Recognition of ribosome-binding factor A by a helical minibinder

A phenylalanine on a loop of ribosome-binding factor A offered its aromatic ring at a site that also took in a short stretch of strand and a helix rich in hydrophobic side chains. A minibinder of 69 residues was modelled against this surface. All structures and changes in binding described here came from computational prediction and assessment of interfaces, and none was measured.

Target sequence: MKSIGRQDRVAGRIQQELSALIQKRINDPRLEWATITGVKMTKDLKIARVYYCVFGEEEKKIKVGEAFQQAHGFIKRELAKKLGLRYMPELEFFFDESFDYGRKIESILREIGPLDSPEEPEE

Starting binder: SKEILFKQKLVFQILKNFLMANPEKVTPEVQSYYNKAKSLIEQLEKGLSRKKQKELYHTLKEMFRAVNQ

Predicted starting complex, target first:
């Protein structure tokens, strides 16, 4: 299995499972405000760098960062259960300083496309 | 595909969290698209449908437009 392909697969699985976890399993209202915008693995797969955004004022950004730190152990344990990895990577949480929600939405929608046939014109 | 659904759910989540921080943007039009997108996502999680994924795509585009008016 090639390491580049595995990095991307593991990162994608972490992003999916972590997003679900903070929405459904963590009883911490501060984390409701966070959106996981991306995950990058180190080449050795020992560290998962988790990027998130928070809408609103600086105080809320600070509180979300504190919540991630306080929930770190719980998150790591829950993800380990779901992912079935031989060794669970360390999680590092970073506020996505360059996040632009409009550009991100436009980029994702462009990647998806209208899901029409090649002949589909669209609105 | 499951990858497309994940990306659509990410768009929905970004919009949802934006609206949580900006409740004055929750107009009846925005609420209508929000509800429709949420329902479509729940249906697609139970079984993929290209027709419903196409509908979700357009619903998310309209929600994004309505939020930014």
């Amino acid at each position: 299995m090639k390491s580049i392909g595995r990095q991307d697969r593991v990162a994608g699985r972490i992003q999916q499972e972590l997003s679900a976890l903070i929405q459904k399993r963590i009883n911490d209202p501060r984390l409701e405000w966070a959106t996981i915008t991306g995950v990058k693995m180190t080449k050795d797969l020992k560290i998962a760098r988790v990027y998130y955004c928070v809408f609103g004022e600086e105080e809320k950004k600070i509180k979300v960062g504190e919540a991630f730190q306080q929930a770190h152990g719980f998150i790591k344990r829950e993800l380990a259960k779901k992912l079935g990895l031989r060794y669970m990577p360390e999680l590092e949480f970073f506020f996505d300083e360059s996040f632009d929600y409009g550009r991100k939405i436009e980029s994702i929608l462009r990647e998806i496309g209208p899901l029409d046939s090649p002949e589909e014109p669209e609105e | 595909s499951k990858e497309i659904l994940f990306k659509q759910k990410l768009v929905f989540q970004i919009l949802k969290n934006f609206l949580m921080a900006n409740p004055e943007k929750v107009t009846p039009e925005v609420q209508s698209y929000y509800n429709k997108a949420k329902s479509l996502i729940e249906q697609l999680e139970k079984g993929l449908s290209r027709k419903k994924q196409k509908e979700l795509y357009h619903t998310l585009k309209e929600m994004f437009r309505a939020v930014n008016q």

In the starting model, the binder's first helix lay across that phenylalanine, target Phe55, and its first and third helices both met the target helix carrying Tyr101, Ile105 and Ile108. Each design was compared with its parent, the best design up to that point. All mutations were in the binder.

1. Val67, in the third helix, only grazed target Tyr101 and was mutated to Thr. Predicted affinity stayed about level, and the parent was kept. Threonine grazed the same ring, suggesting that this peripheral position could accept a hydroxyl in place of a methyl group. Elsewhere, binder Phe6 gained contact with target Ser19, while binder Asn17 lost its hydrogen bond to the backbone of target Ala34.

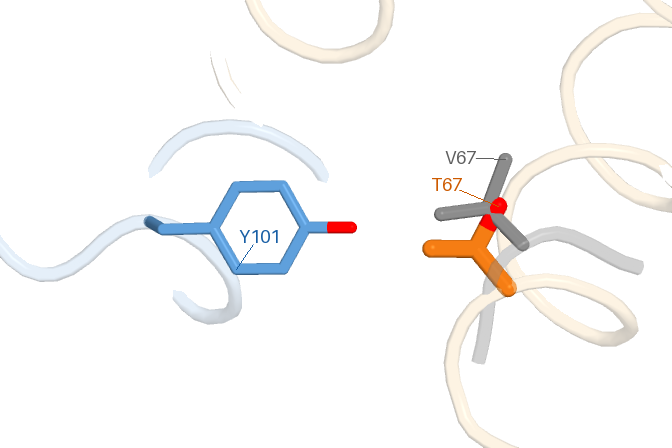
Val67 to Thr beside target Tyr101, with the old side chain in gray, the new one in orange and the target residue in blue. The close-ups each come from a single predicted structure, whose polar contacts are dashed; some don't hold up in repeat predictions, and the text doesn't count them.

2. Ile14 to Thr and Leu15 to Gly were made together in the first helix. Ile14 had nestled among target Phe55, Phe99, Tyr101 and Ile105, and Leu15 had also touched Ile105. Predicted affinity fell sharply, and the design was dropped. The binder could no longer be placed reliably on the target. Both mutations removed hydrophobic surface, and glycine may also have loosened the helix, but their effects could not be separated.

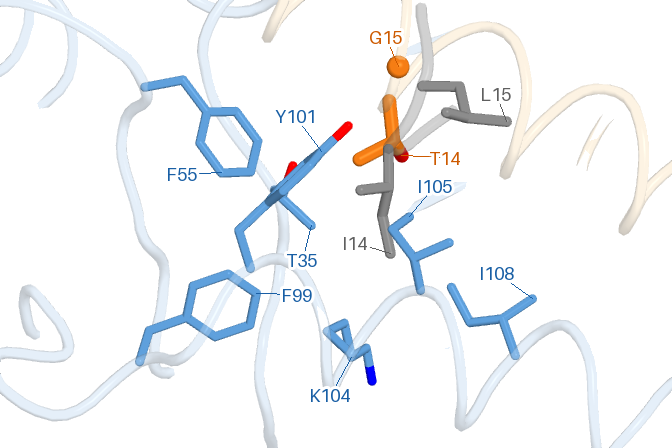
Ile14 to Thr and Leu15 to Gly, with target Phe55, Phe99, Tyr101 and Ile105.

3. The first helix received Leu10 to Val, Ile14 to Phe and Met20 to Leu. Leu10 had rested on target Ile108, Ile14 in the hydrophobic cluster around target Phe55, and Met20 against target Glu32 and Trp33. This design was expected to be a weaker binder and was set aside. Val10 still reached Ile108, but Leu20 had no lasting partner. Phe14 kept target Phe99 and Ile105 while exchanging Phe55 and Tyr101 for Thr35, Thr37, Lys104 and Ile108. The larger ring may have fitted less well, although the other mutations could also have contributed.

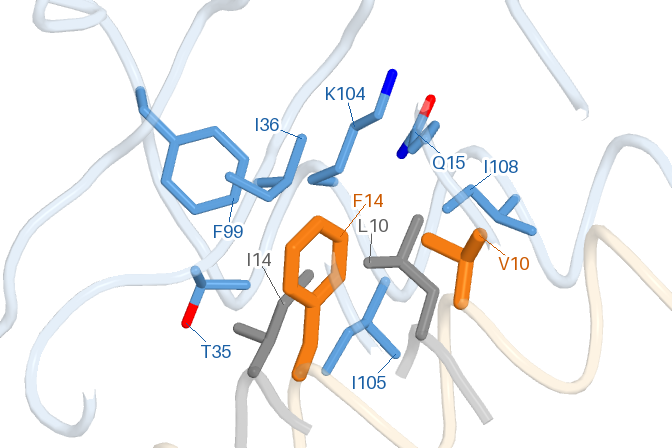
Ile14 to Phe and Leu10 to Val, with target Thr35, Phe99, Lys104, Ile105 and Ile108.

4. Lys2 to Glu and Leu5 to Phe, at positions without steady target contact, accompanied Asn17 to His. Asn17 had touched target Phe55 and hydrogen-bonded to Thr35 and the Ala34 backbone. There was no clear predicted gain or loss, so the parent stood. Glu2 and Phe5 stayed uninvolved. His17 retained Thr35 and Phe55 and bonded to the backbone of target Glu32, a residue with which binder Met20 lost contact. One polar arrangement apparently stood in for another.

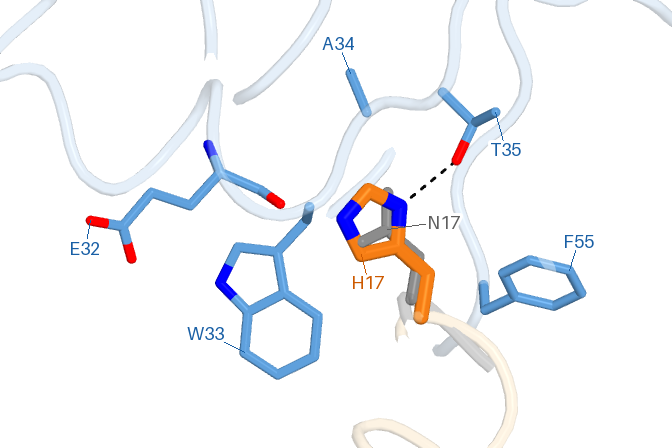
Asn17 to His, with target Glu32, Ala34, Thr35 and Phe55.

5. Asn17, with its bonds to target Ala34 and Thr35, was next mutated alone to Gln. Predicted affinity hardly moved, and the parent was retained. The longer amide bonded instead to the backbone of target Glu32 and lay against Trp33 and Phe55, while binder Met20 again lost Glu32. Position 17 seemed to tolerate several ways of meeting the target backbone.

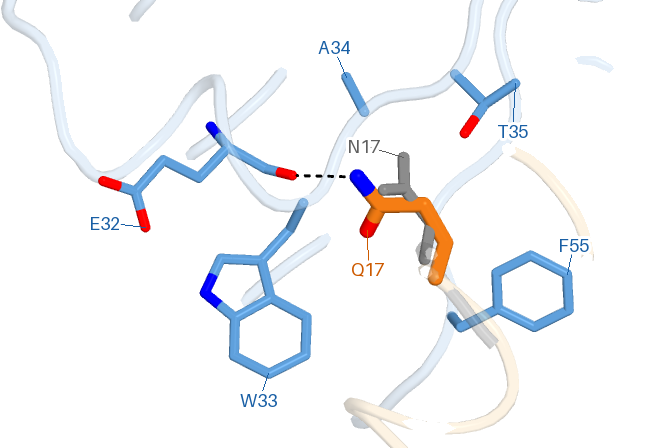
Asn17 to Gln, with target Glu32, Trp33, Thr35 and Phe55.

6. Gln13, in the first helix, had touched and hydrogen-bonded to target Gln23. It was mutated to Arg. Predicted affinity rose, and this design became the parent. Arg13 bonded to the backbone of target Glu32 and Ala34 and lay against Thr35. A guanidinium group can donate hydrogen bonds to several carbonyl oxygens at once, which probably outweighed the loss of the bonds to Gln23 and between binder Asn68 and target Tyr101.

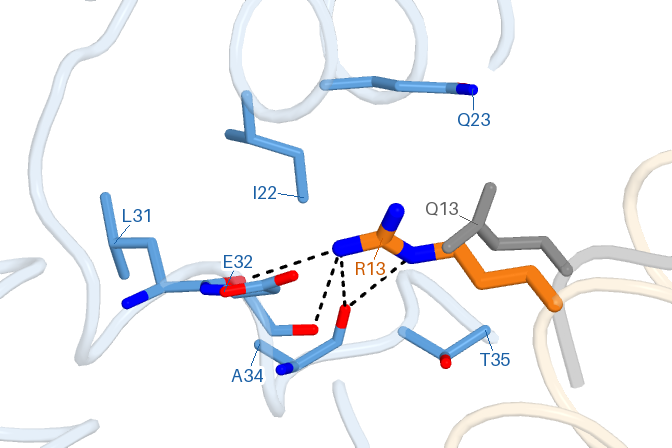
Gln13 to Arg, with target Gln23, Glu32, Ala34 and Thr35.

7. Arg13 to Lys and Ile14 to Leu were combined with Glu45 to Lys in the second helix. Arg13 had held the target backbone, Ile14 had occupied the hydrophobic cluster, and Glu45 had lacked a steady partner. The result was a predicted loss, and the parent stayed. Lys13 merely brushed target Glu32, Ala34 and Thr35, Leu14 traded target Tyr101 for Thr35, and Lys45 remained free. Binder Arg50 gained a bond to the backbone of target Leu115. Lysine preserved the charge at position 13 without the hydrogen bonds, a plausible source of the loss.

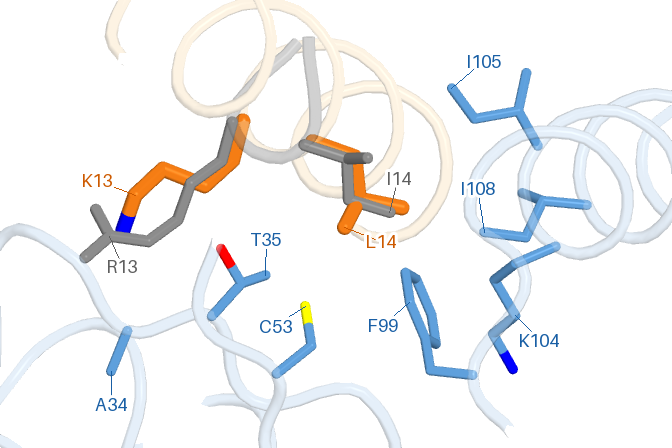
Ile14 to Leu and Arg13 to Lys, with target Ala34, Thr35, Phe99 and Ile105.

8. Asn17 to Gln was joined by Met20 to Lys and Met63 to Phe. In this parent, Asn17 bonded to target Thr35 and the backbone of Glu32 and Trp33, and touched Phe55. Met20 lay on Glu32 and Trp33, while Met63 had no steady target contact. The combination was expected to be a stronger binder, and all three mutations were carried forward. Gln17 kept the backbone bonds and Phe55, but neither Lys20 nor Phe63 engaged the target. Binder Arg13 gained target Gln23, and target Tyr101 regained its bond to binder Asn68 while losing binder Leu15. These contacts did not clearly explain the gain.

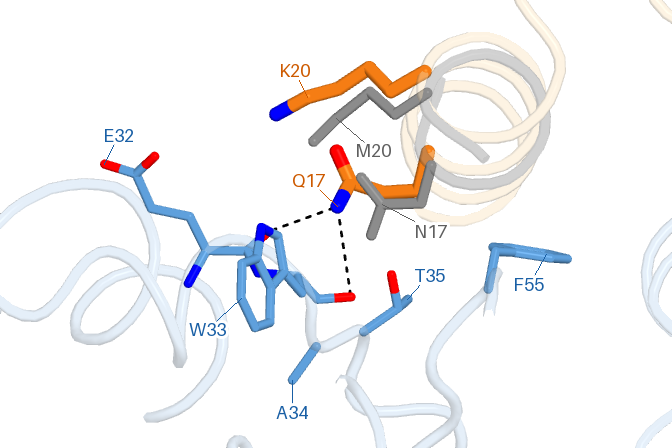
Asn17 to Gln and Met20 to Lys, with target Glu32, Trp33 and Phe55.

9. Ile14, still among target Phe55, Phe99, Tyr101 and Ile105, was mutated alone to Leu. Predicted affinity was essentially unchanged, and isoleucine was kept. Leucine again exchanged Tyr101 for target Thr35. The cluster apparently accepted either aliphatic isomer, which pointed toward Arg13 to Lys as the costly mutation in design 7.

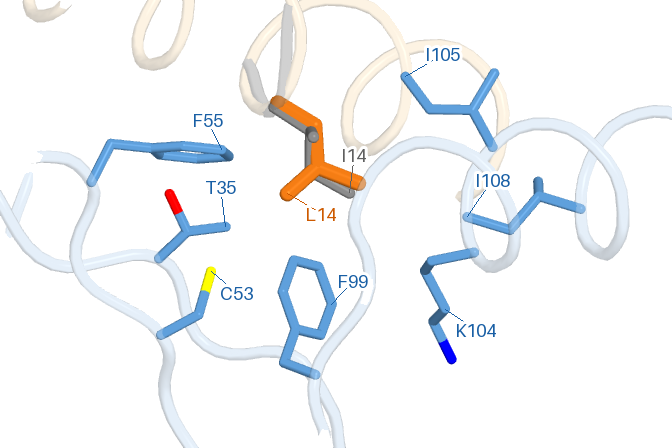
Ile14 to Leu, with target Thr35, Phe55, Phe99 and Ile105.

10. Arg13 to Asn replaced a side chain that touched target Gln23 and Thr35 and bonded to the backbone of Glu32 and Ala34. Predicted affinity fell, so arginine remained. Asn13 bonded only to Thr35. Although asparagine can donate hydrogen bonds, it was probably too short to reach the carbonyls that arginine had bridged.

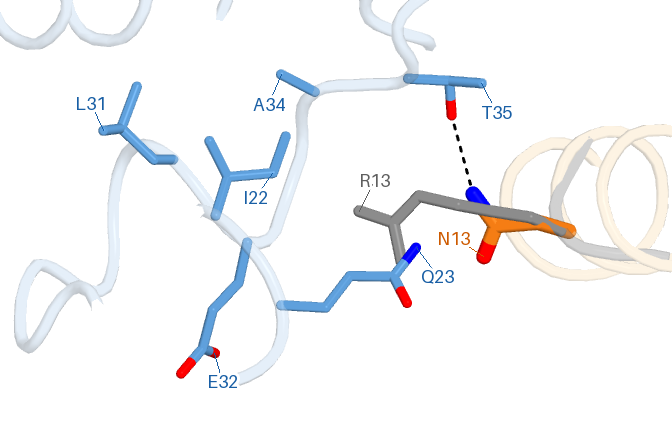
Arg13 to Asn, with target Gln23, Glu32, Ala34 and Thr35.

11. Lys7 to Trp, Phe18 to Trp and Leu60 to Phe were introduced together. Lys7 had lain along target Ile108 and Ile112 and formed a salt bridge with Glu111. Phe18 had met target Phe55 and Tyr101, and Leu60 had just reached target Leu109. The predicted loss was large, and the design was discarded. No dependable binding geometry emerged. Crowding by the larger rings and removal of the salt bridge were both possible causes.

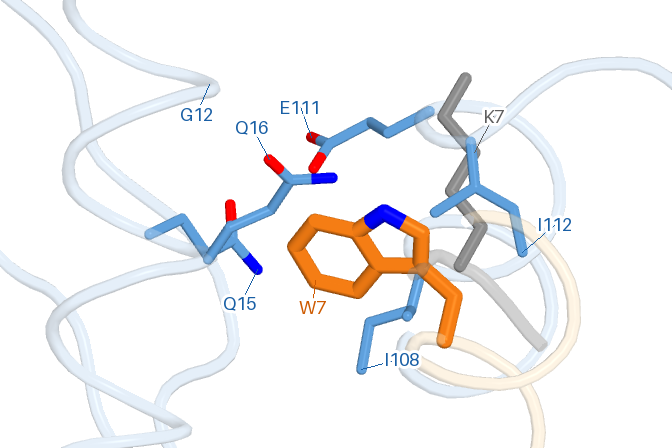
Lys7 to Trp, with target Ile108, Glu111 and Ile112.

12. Ile14 to Pro, in the hydrophobic cluster, was paired with Val67 to Leu, at the fringe of target Tyr101. This design was expected to be a much weaker binder and did not replace the parent. Its position on the target was uncertain. Proline lacks the backbone amide hydrogen that a helix needs, so distortion of the first helix was a likely explanation, although that mutation was not tested alone.

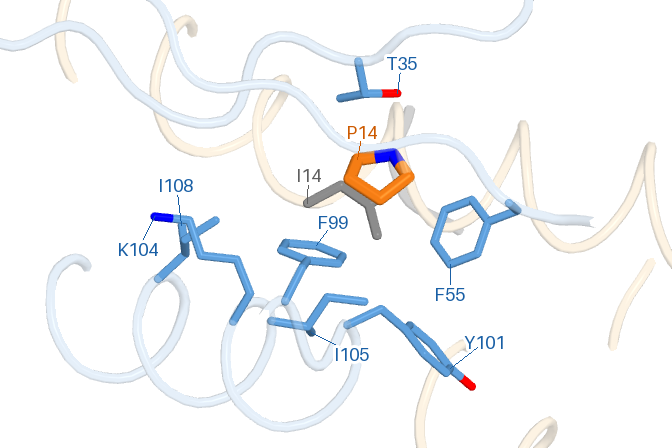
Ile14 to Pro, laid onto the parent's pose, with target Phe55, Phe99, Tyr101 and Ile105.

13. Lys7 to Arg, Arg13 to Ser and Leu60 to Val altered, respectively, the partner of target Glu111, the bridge between target Glu32 and Ala34, and a faint contact with target Leu109. Predicted affinity fell steeply, leaving the parent in place. The modelled complex was too uncertain for contacts to be assigned. Serine presumably lacked the reach needed at position 13, but the other mutations may have added to the loss.

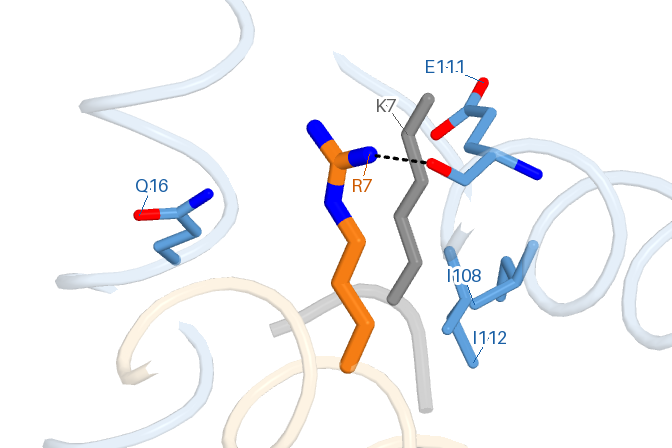
Lys7 to Arg, with target Gln16, Ile108, Glu111 and Ile112.

14. Glu3 to Tyr and Asn68 to Arg lay near opposite ends of the chain. Glu3 had made no steady target contact, whereas Asn68 had bonded to target Tyr101. A predicted gain made this design the new parent. Tyr3 hydrogen-bonded to target Glu111 and Arg68 formed a salt bridge with target Glu106, while binder Phe64 lost contact with Tyr101. Removing a negative charge and adding a positive one probably suited these acidic residues, though neither mutation could be credited alone.

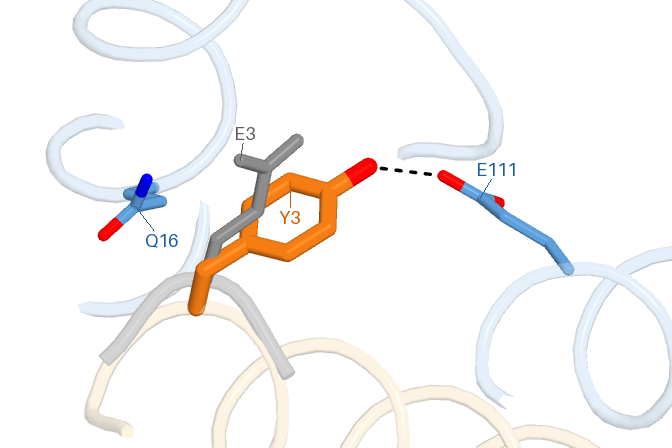
Glu3 to Tyr, with target Gln16 and Glu111.

15. Phe6 to Tyr was made with Lys7 to Glu. Phe6 had rested on target Gln15 and Gln16, and Lys7 had paired with target Glu111 beside Ile108 and Ile112. Predicted affinity fell, and neither mutation was kept. Tyr6 bonded to Gln15 and still touched Gln16. Glu7 retained Ile108 but lost Ile112 and brought its negative charge close to Glu111. Turning attraction into repulsion likely outweighed any benefit from the added hydroxyl.

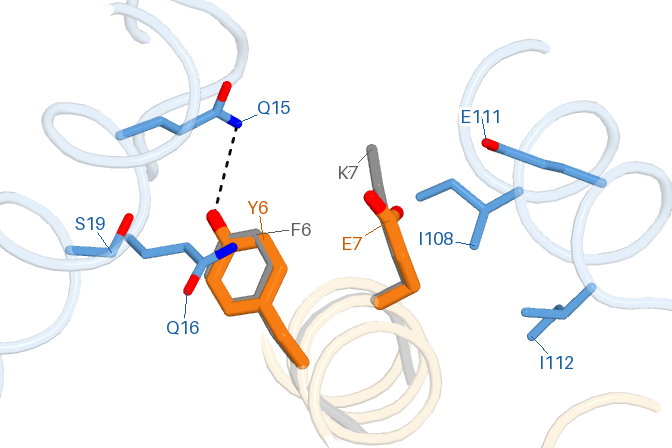
Lys7 to Glu and Phe6 to Tyr, with target Gln15, Gln16, Ile108 and Glu111.

16. Gln31 to Glu and Lys36 to Glu changed second-helix residues that had no lasting contact with the target. The design was expected to bind about as well as the parent, which was retained. Neither glutamate found a target partner, suggesting that added negative charge mattered little this far from the interface.

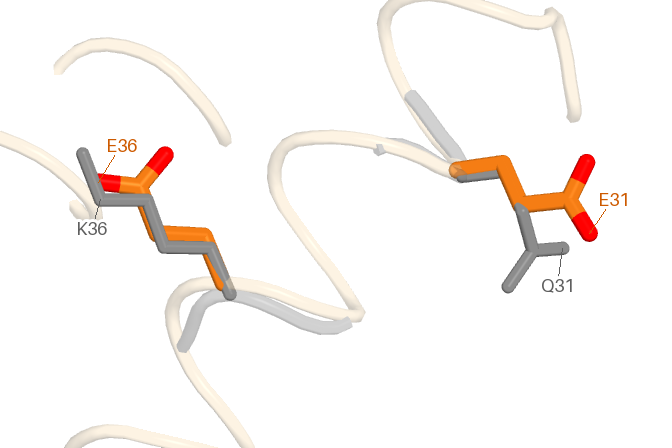
Gln31 to Glu and Lys36 to Glu, with no target residue near enough to be drawn.

17. Val11 to Ile, Phe18 to Tyr and Arg68 to Ile were combined. Val11 had touched target Ile105 and Ile108, Phe18 had met target Phe55 and Tyr101, and Arg68 had paired with target Glu106. The outcome was a predicted loss, and the parent stood. Ile11 added target Leu109, Tyr18 kept the same aromatic partners, and Ile68 settled against Tyr101. The salt bridge to Glu106 disappeared, as did a bond from binder Arg13 to target Thr35, and the extra hydrophobic contact apparently did not compensate.

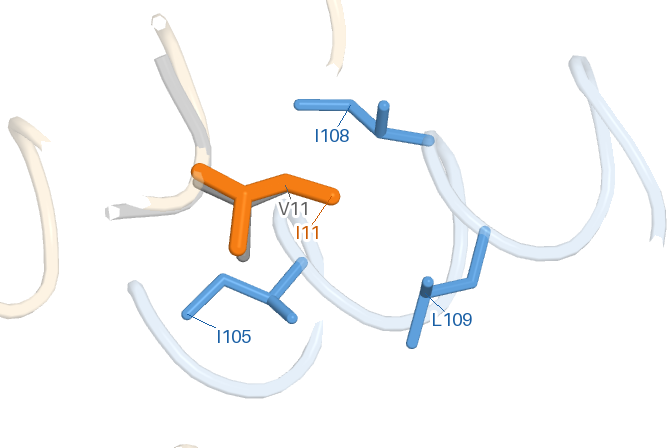
Val11 to Ile, with target Ile105, Ile108 and Leu109.

Design 14 was the best overall and was expected to be a much stronger binder than the starting sequence. It carried Glu3 to Tyr, Gln13 to Arg, Asn17 to Gln, Met20 to Lys, Met63 to Phe and Asn68 to Arg, and its interface was predicted with confidence.

Final binder: SKYILFKQKLVFRILKQFLKANPEKVTPEVQSYYNKAKSLIEQLEKGLSRKKQKELYHTLKEFFRAVRQ

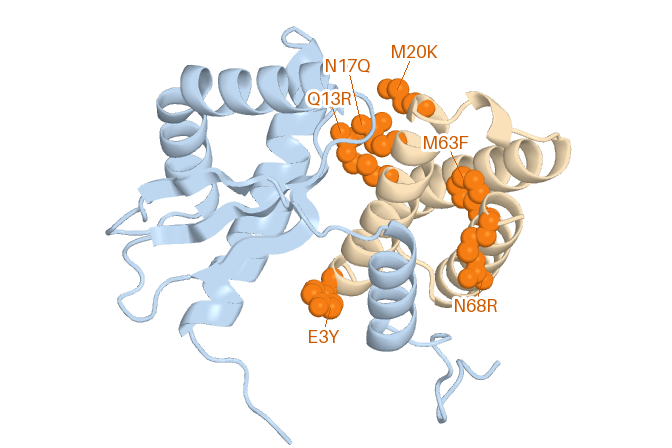
The final complex, with the target in pale blue, the binder in pale orange and the side chains that differ from the start as orange spheres.

The predictions favored a hydrophobic center on an intact first helix. Binder position 14 accepted Ile or Leu against target Phe55, Phe99 and Ile105, with binder Leu10, Val11, Leu15 and Phe18 around it. Binder Tyr57 and Phe64 extended the interface from the third helix, although they were never varied.

Around that center, the predictions favored polar groups that could reach specific partners. The clearest was Arg at binder position 13, bridging the backbone of target Glu32 and Ala34. Position 17 tolerated Asn, His or Gln. Target Glu111 and Glu106 were best matched by Lys at binder position 7 and by the jointly introduced Tyr3 and Arg68. The predictions disfavored shorter residues at position 13 and, on the evidence of combined mutations, an acid at position 7, loss of the positive charge at 68, several enlarged rings at once, Gly at 15, and Thr, Phe or Pro at 14.